# Minibinder variants against an Activator of Hsp90 ATPase homologue

The target is the Activator of Hsp90 ATPase homologue 1/2-like C-terminal domain-containing protein from Bacteroidota.

Target sequence: MMKRETVFSKDLPNKRLTVVREFDAPLELVWKAWTRSDMLDQWWAPKPWRAETKTMDFREGGFWLYCMKGPNGDHAWCRVDFKTIAPYQRITTGVSFCDEEGNKNPDMPTMDWRKEFSQSGDVTTVRVEISFPREADMETIIQMGFQEGFTAGLGNLDEYLQQYDQAGAVRAK

Starting minibinder: SREERLEELKRKIQRLKEKNPEAAERFLEVLAGFIEENGGILPPERLLRIAVQFFRVFLAWSFFS

Backbone model:
């Protein structure tokens, strides 16, 4: 099994953080894992935190409202607004912290995400370009540990995809 | 109440400081920097909401609970 690394590229003057990760799984499965709430709930949050979806309206103009729940009763509500969706290719979103009703918190940093999916051979690559309103917002998000947390989540996805492949595709033989 | 929520946050930060003083210092520096970038003076209720939200996100991403 080939070890895959999460690669971050920081461009602070342009307020952009780029993340690239490869997965040994078909594009259709990776796309599904990034777009279905029942799958996102299994891998999105760094352990021992977990994601619990309240609303998933996966369409342009829809949103994903979920809660990250910690082991000691701590929680954080997040909202992802879907802007453009090109199936199996690209998603653009706005990401905000919010309350449990989805009311955005104007005092917290926001992010704009552009997620791109591509496949070469048996490897699917996900490229995430994150843009921030201000340089200070980017610095805050990074200093709060975003890179560590997102890397942990992507590692969870790698494990999830391996288990899915073993249970589904291989067993069919 | 607000005072109860503030005291709870203080206790949680103190517990983090005992387990990982470097992480606690980093969190406080991040919070202070963010407040400064947003004009420095905030109503106490608004400041508390920001601090609580930052702490929760910091814990989630930094593997501390």
């Amino acid at each position: 099994m080939m070890k895959r690394e999460t690669v971050f590229s920081k461009d602070l003057p342009n307020k952009r953080l780029t993340v690239v990760r490869e997965f040994d799984a078909p594009l259709e499965l990776v796309w599904k894992a990034w777009t279905r709430s029942d799958m996102l709930d299994q891998w999105w949050a760094p352990k021992p935190w977990r994601a619990e979806t309240k609303t998933m309206d996966f369409r342009e103009g829809g949103f994903w409202l979920y809660c990250m729940k910690g082991p000691n009763g701590d929680h954080a509500w997040c909202r992802v607004d879907f802007k453009t969706i090109a199936p199996y290719q690209r998603i653009t979103t706005g990401v905000s912290f919010c309350d449990e009703e989805g009311n955005k918190n104007p005092d917290m940093p926001t992010m704009d995400w552009r997620k791109e999916f591509s496949q070469s051979g048996d490897v699917t690559t996900v490229r995430v370009e994150i843009s921030f309103p201000r340089e200070a917002d980017m610095e805050t998000i990074i200093q709060m540990g975003f890179q560590e947390g997102f890397t942990a989540g992507l590692g969870n996805l790698d494990e999830y995809l391996q288990q899915y492949d073993q249970a589904g595709a291989v067993r069919a033989k | 109440s607000r005072e109860e929520r503030l005291e709870e946050l203080k206790r949680k930060i103190q517990r983090l400081k005992e387990k990982n003083p470097e992480a606690a210092e980093r969190f406080l520096e991040v919070l202070a920097g963010f407040i400064e970038e947003n004009g420095g003076i905030l109503p106490p209720e608004r400041l508390l909401r920001i601090a609580v939200q930052f702490f929760r996100v910091f814990l989630a991403w930094s593997f501390f609970s």

All structures here are computed, and every outcome reflects how a prediction model rates a variant's interface, not a measurement.

1. I50L is favored by the calculation over the starting design. In the binder's third helix, I50 rests against target D107, while leucine reaches M108 as well. Binder Q53 gains hydrogen bonds to target N105 and the C98 backbone, and binder A60 meets target M68. Moving the side-chain branch outward may let the helix seat better. This variant becomes the current lead.

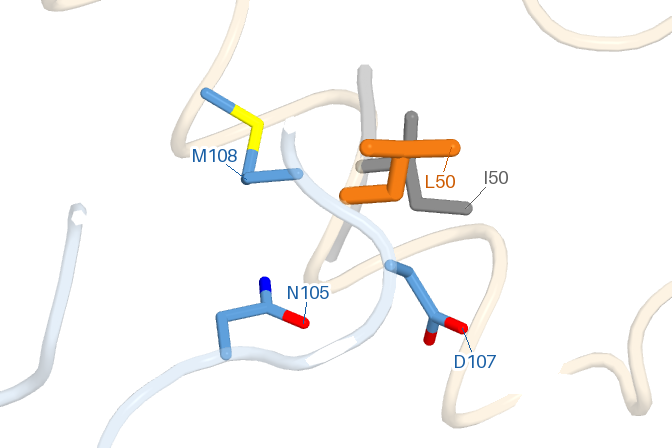
I50L, with the old side chain in gray, the new one in orange, and target N105, D107 and M108 in blue. These views use one predicted model apiece and draw its polar contacts as dashes; the discussion ignores those that don't recur across predictions.

2. With N38K, predicted affinity increases, and the change is kept. This second-helix position trades a hydrogen bond to target R134 for a glancing contact with D107, whose negative charge plausibly suits lysine. Binder R26 gains a hydrogen bond to the target I142 backbone and binder V30 reaches target M144, though binder Q53 and R56 lose bonds to the target backbone. The benefit may be partly indirect.

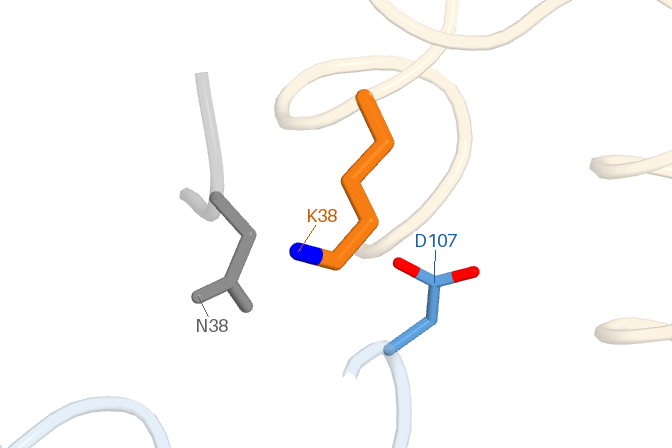
N38K beside target D107, with the old binder laid onto the new pose.

3. K12H is strongly disfavored by the calculation. From the first helix, K12 forms a salt bridge with target D74, which the shorter, mostly neutral histidine only grazes. Binder F63 also loses contact with target P46, E148 and A152. The charge pair probably helps hold the binder in position, and K12 stays.

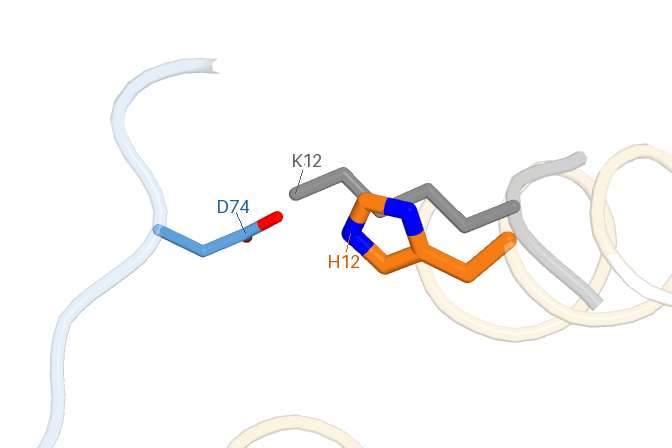
K12H beside target D74.

4. Predicted affinity decreases sharply with W61R. The third-helix tryptophan lies among target F97, I141, M144, G145, F146 and G149, whereas arginine retains only the backbone hydrogen bond to G149. A flexible, charged side chain appears to be a poor substitute for a broad ring in this nonpolar pocket. The current lead keeps W61.

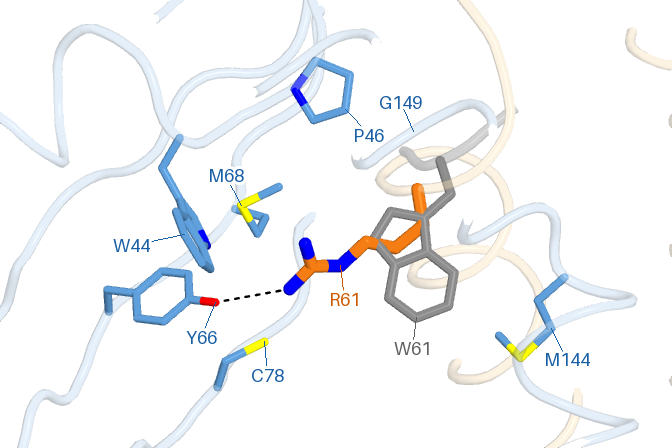
W61R among target W44, P46, Y66, M68, C78, M144 and G149.

5. R26I is far inferior by the score and is dropped. On the second helix, R26 hydrogen-bonds to the backbone of target I142 and Q143, lies along Q143 and pairs with E148. Isoleucine makes no lasting contact, and binder V30 loses target M144. The site seems to need arginine's reach and polar tip.

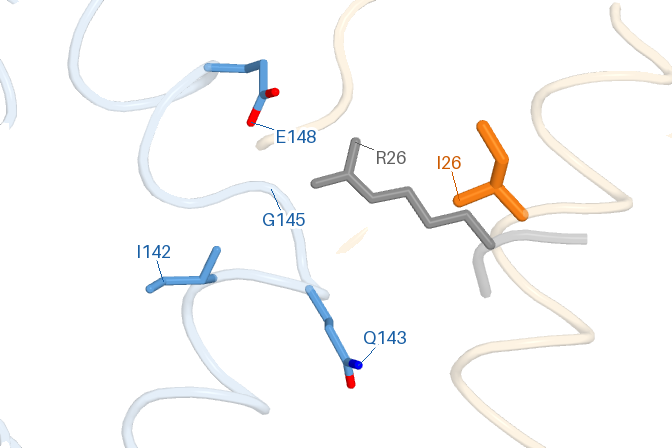
R26I near target I142, Q143, G145 and E148.

6. F63G is predicted to be helpful and joins the current lead. In the binder's C-terminal loop, phenylalanine lies against target P46, E148 and A152, while glycine merely brushes K47, P48 and W49. However, binder Q53 regains its bond to the target C98 backbone, the binder L59 backbone bonds to target W49, and binder W61 reaches target M68. A small, flexible residue may let the preceding helix settle more closely.

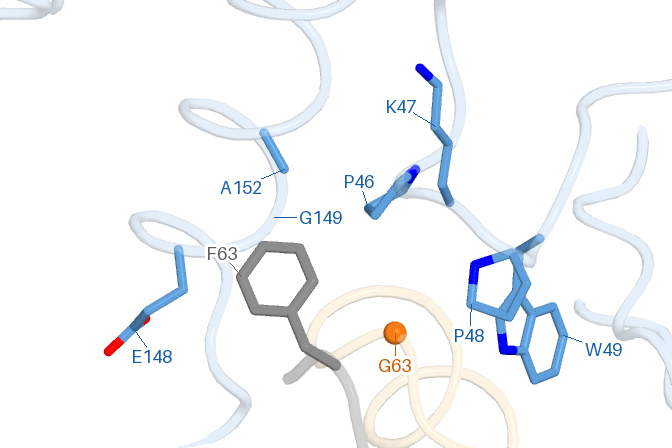
F63G near target P46, K47, P48, W49, E148 and A152.

7. F54Y leaves predicted affinity about the same. Either ring at this third-helix position contacts target M108, P109, T140 and M144. The hydroxyl finds no new partner, and the bonds just gained by binder Q53 and L59 disappear without evident cost. The current lead is unchanged.

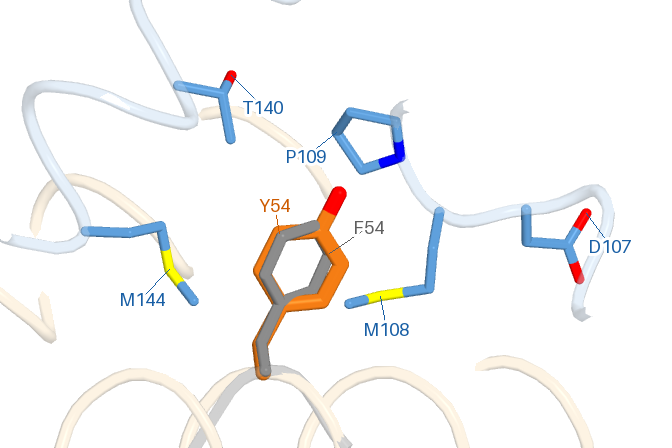
F54Y among target D107, M108, P109, T140 and M144.

8. The calculation is indifferent to F64Q, which is not kept. This loop residue hydrogen-bonds to target W49 through its backbone in both versions, which probably explains why such different side chains serve equally.

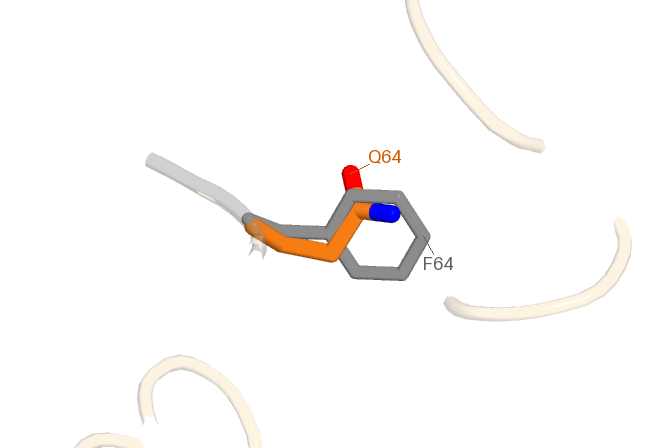
F64Q, with no target residue close enough to be drawn.

9. S62T is predicted to be harmless. Serine, at the end of the third helix, has no persistent target contact, and threonine only skims target M144 and G145. The extra methyl group apparently buries too little to matter, and S62 remains.

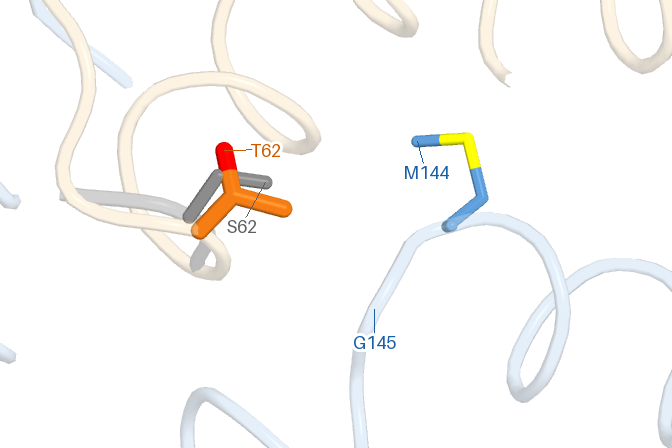
S62T beside target M144 and G145.

10. R56K ties with the current lead by the score and is set aside. The third-helix arginine leans on target H75, while lysine makes faint contacts with W49, D74, H75 and A76. Close contact with H75 seems dispensable.

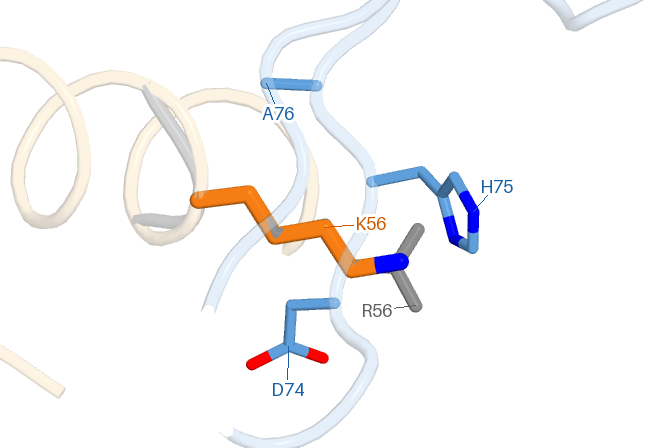
R56K near target D74, H75 and A76.

11. Predicted affinity holds steady with F58Y. Both rings sit against target M144 from the third helix, suggesting that the ring supplies the contact and the hydroxyl adds little. F58 is retained.

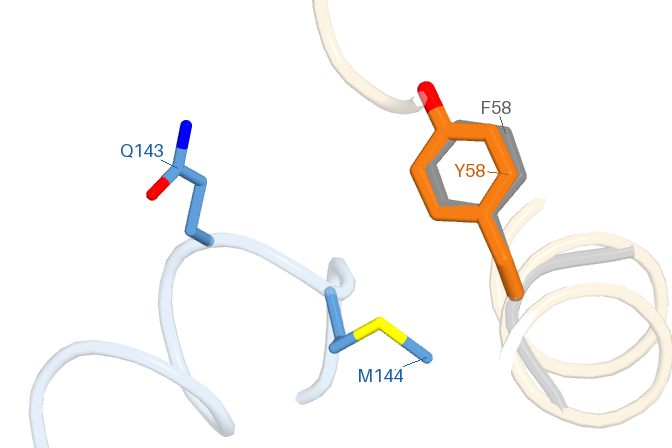
F58Y beside target Q143 and M144.

12. R2F+F34V+F54Y is superior by the score and becomes the current lead. Binder positions 2 and 34, in the first and second helices, have no stable target contact before or after. Y54 keeps target M108, P109 and M144 but loses T140, while binder K38 now lies against target D107 and forms a salt bridge with it. That pairing may account for the gain. F54Y alone is neutral in variant 7, and no single change can be credited.

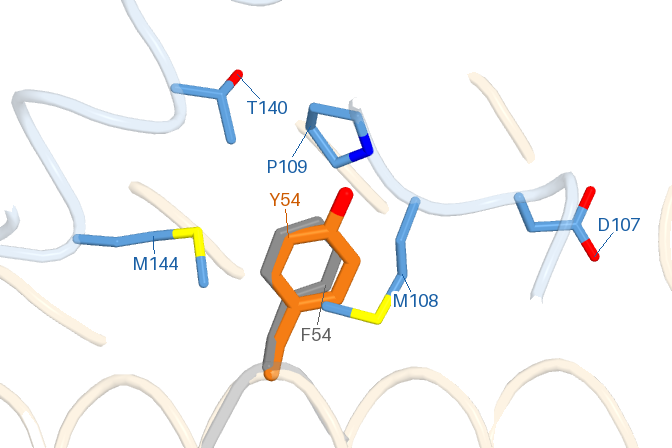
F54Y, one of this variant's changes, with target D107, M108, P109, T140 and M144.

13. On the new lead, R56K is again predicted to be harmless. Arginine now forms a salt bridge with target D74, and lysine touches D74 without that bridge. This charge pair seems to matter less than the one from binder K12. The change is not carried forward.

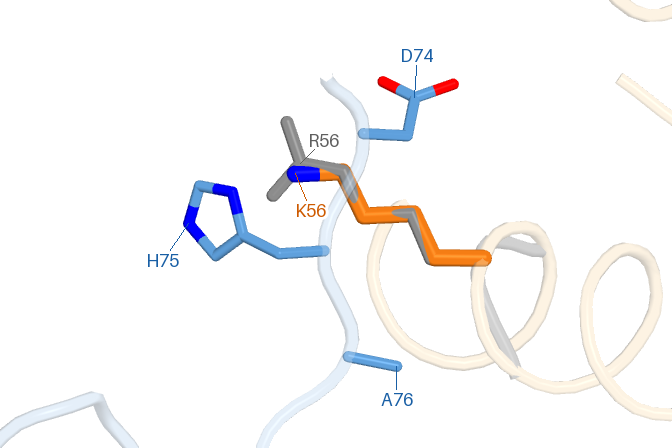
R56K alongside target D74, H75 and A76.

14. V30I is disfavored by the calculation, so V30 stays. Both second-helix residues contact target Q143 and M144, but binder R26 no longer lies along Q143. The added bulk may disturb this arginine, which sits a helical turn away.

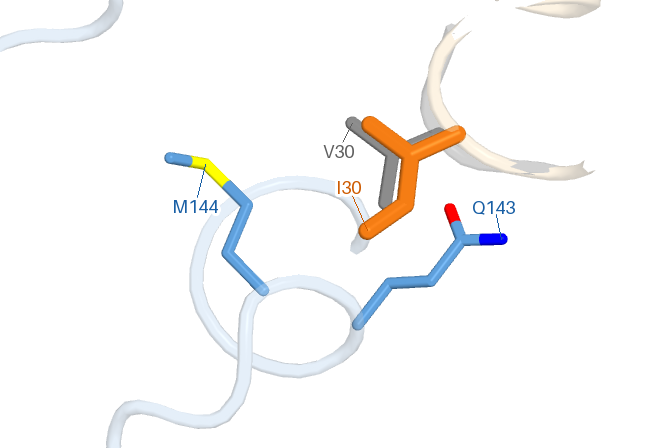
V30I beside target Q143 and M144.

15. V30Y+V57M+G63S is predicted to be very harmful and is dropped. Y30 extends its contacts to target T140, M57 in the third helix keeps valine's partners F97 and M144, and S63 lightly touches target P46, K47 and A152. Binder R26 loses its hold on target I142 and Q143, and binder K38 comes near the like-charged target R134. Crowding at position 30 would fit variant 14, but the changes are not separated here.

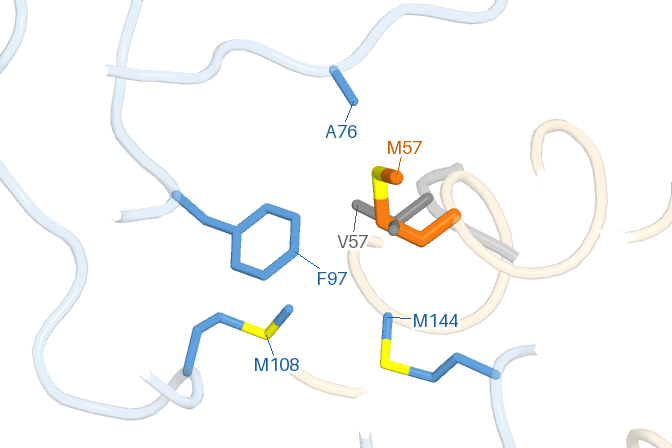
V57M among target A76, F97, M108 and M144.

16. Predicted affinity decreases with E37R+L42G+L50F, and the current lead stands. Second-helix position 37 exchanges a salt bridge with target R134 for one with E139 and a hydrogen bond to Q143. Loop position 42 loses target D107, while F50 keeps leucine's partners. Binder V34 gains contact with target T140 and binder K38 bonds to the target D107 backbone, yet binder R26 again lets go of I142 and Q143. That loss may outweigh the gains, though the responsible change is unclear.

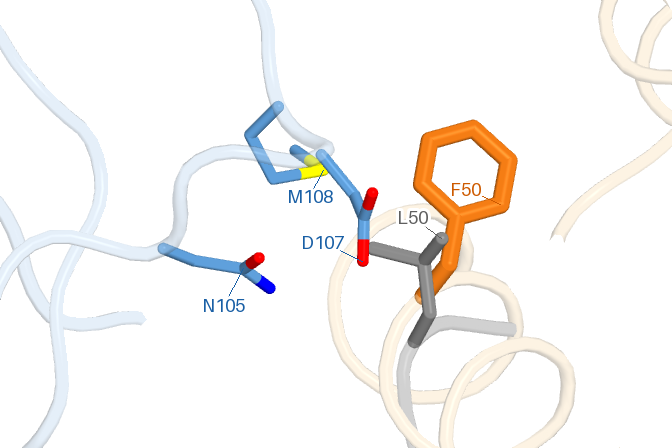
L50F near target N105, D107 and M108.

17. The calculation heavily disfavors R26E+R56L+A60K, and none of it is kept. E26 loses all of arginine's contacts and may be repelled by target E148. L56 touches target D74 without a salt bridge, and K60 brings a charge to the nonpolar target residues P46, W49 and M68. Binder E29, V30 and K38 also lose contacts. Variant 5 makes position 26 a likely contributor, without clearing the other changes.

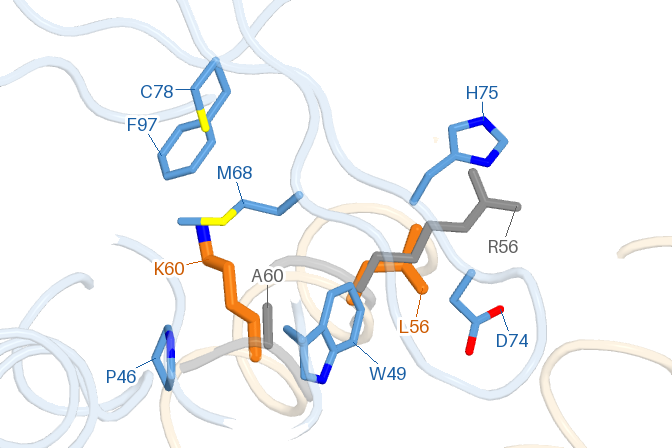
A60K and R56L with target P46, W49, M68, D74, H75 and F97.

18. A60V is neutral by the score. In the third helix, valine keeps target W49 and M68 and adds P46. Meanwhile binder Q53 loses its bond to the target C98 backbone and binder W61 loses target M68, so the effects may cancel. A60 remains.

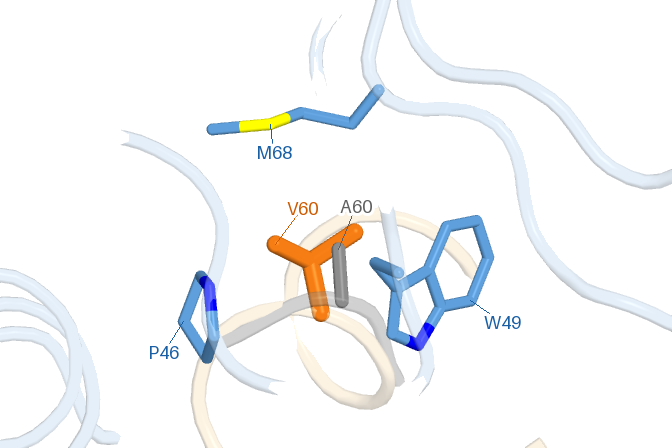
A60V beside target P46, W49 and M68.

19. R56T makes no appreciable difference to predicted affinity and is not adopted. Threonine gives up the salt bridge but contacts target W49, D74 and H75, while binder Q53 loses its bond to target C98. A positive charge appears unnecessary at position 56.

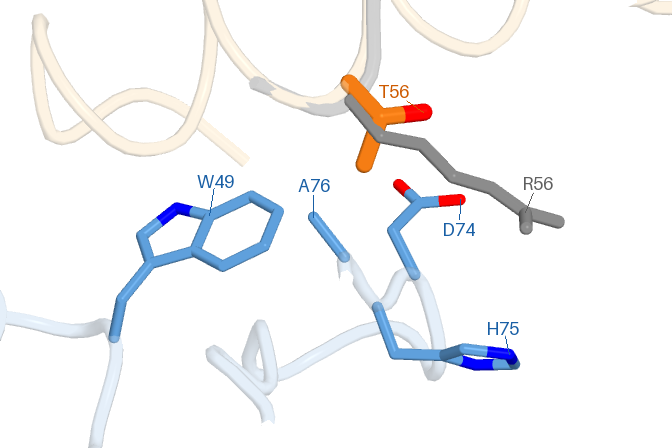
R56T near target W49, D74, H75 and A76.

The best design overall is variant 12, which carries R2F+F34V+N38K+I50L+F54Y+F63G relative to the start. It is far superior to the start by the score, and its interface is predicted with confidence.

Final sequence: SFEERLEELKRKIQRLKEKNPEAAERFLEVLAGVIEEKGGILPPERLLRLAVQYFRVFLAWSGFS

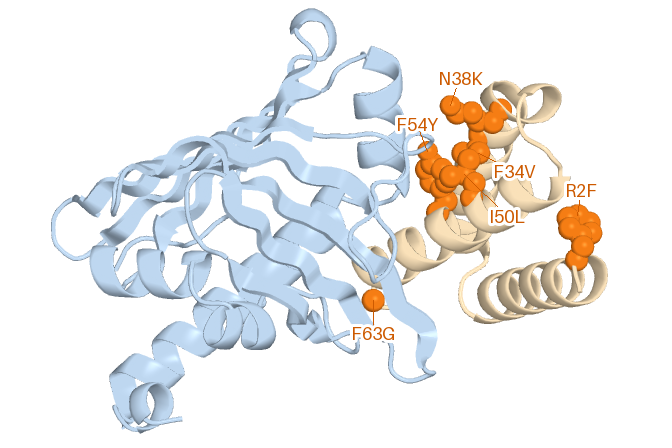
The whole final complex, with the target in pale blue, the binder in pale orange and the side chains that differ from the start as orange spheres.

Against this target, the predictions favor a nonpolar helical face bordered by specific polar contacts. Its center is tryptophan at binder position 61, in the pocket formed by target M68, F97, I141, M144 and F146. Binder V57 and aromatic rings at 54 and 58 also cover target M144, and leucine is preferred to isoleucine at 50, beside target M108. Around that face, the calculation favors arginine at 26 for target E148 and the backbone of I142 and Q143, lysine at 12 for target D74, and lysine at 38 for target D107.

Small residues are favored at two binder positions: valine over isoleucine at 30, and glycine over phenylalanine at 63. Positions 56, 58, 60, 62 and 64 tolerate the single changes tried without benefiting. The predictions argue against putting arginine in the tryptophan pocket, removing binder K12 or R26, or adding bulk that loosens R26, even when the larger side chain makes contacts of its own.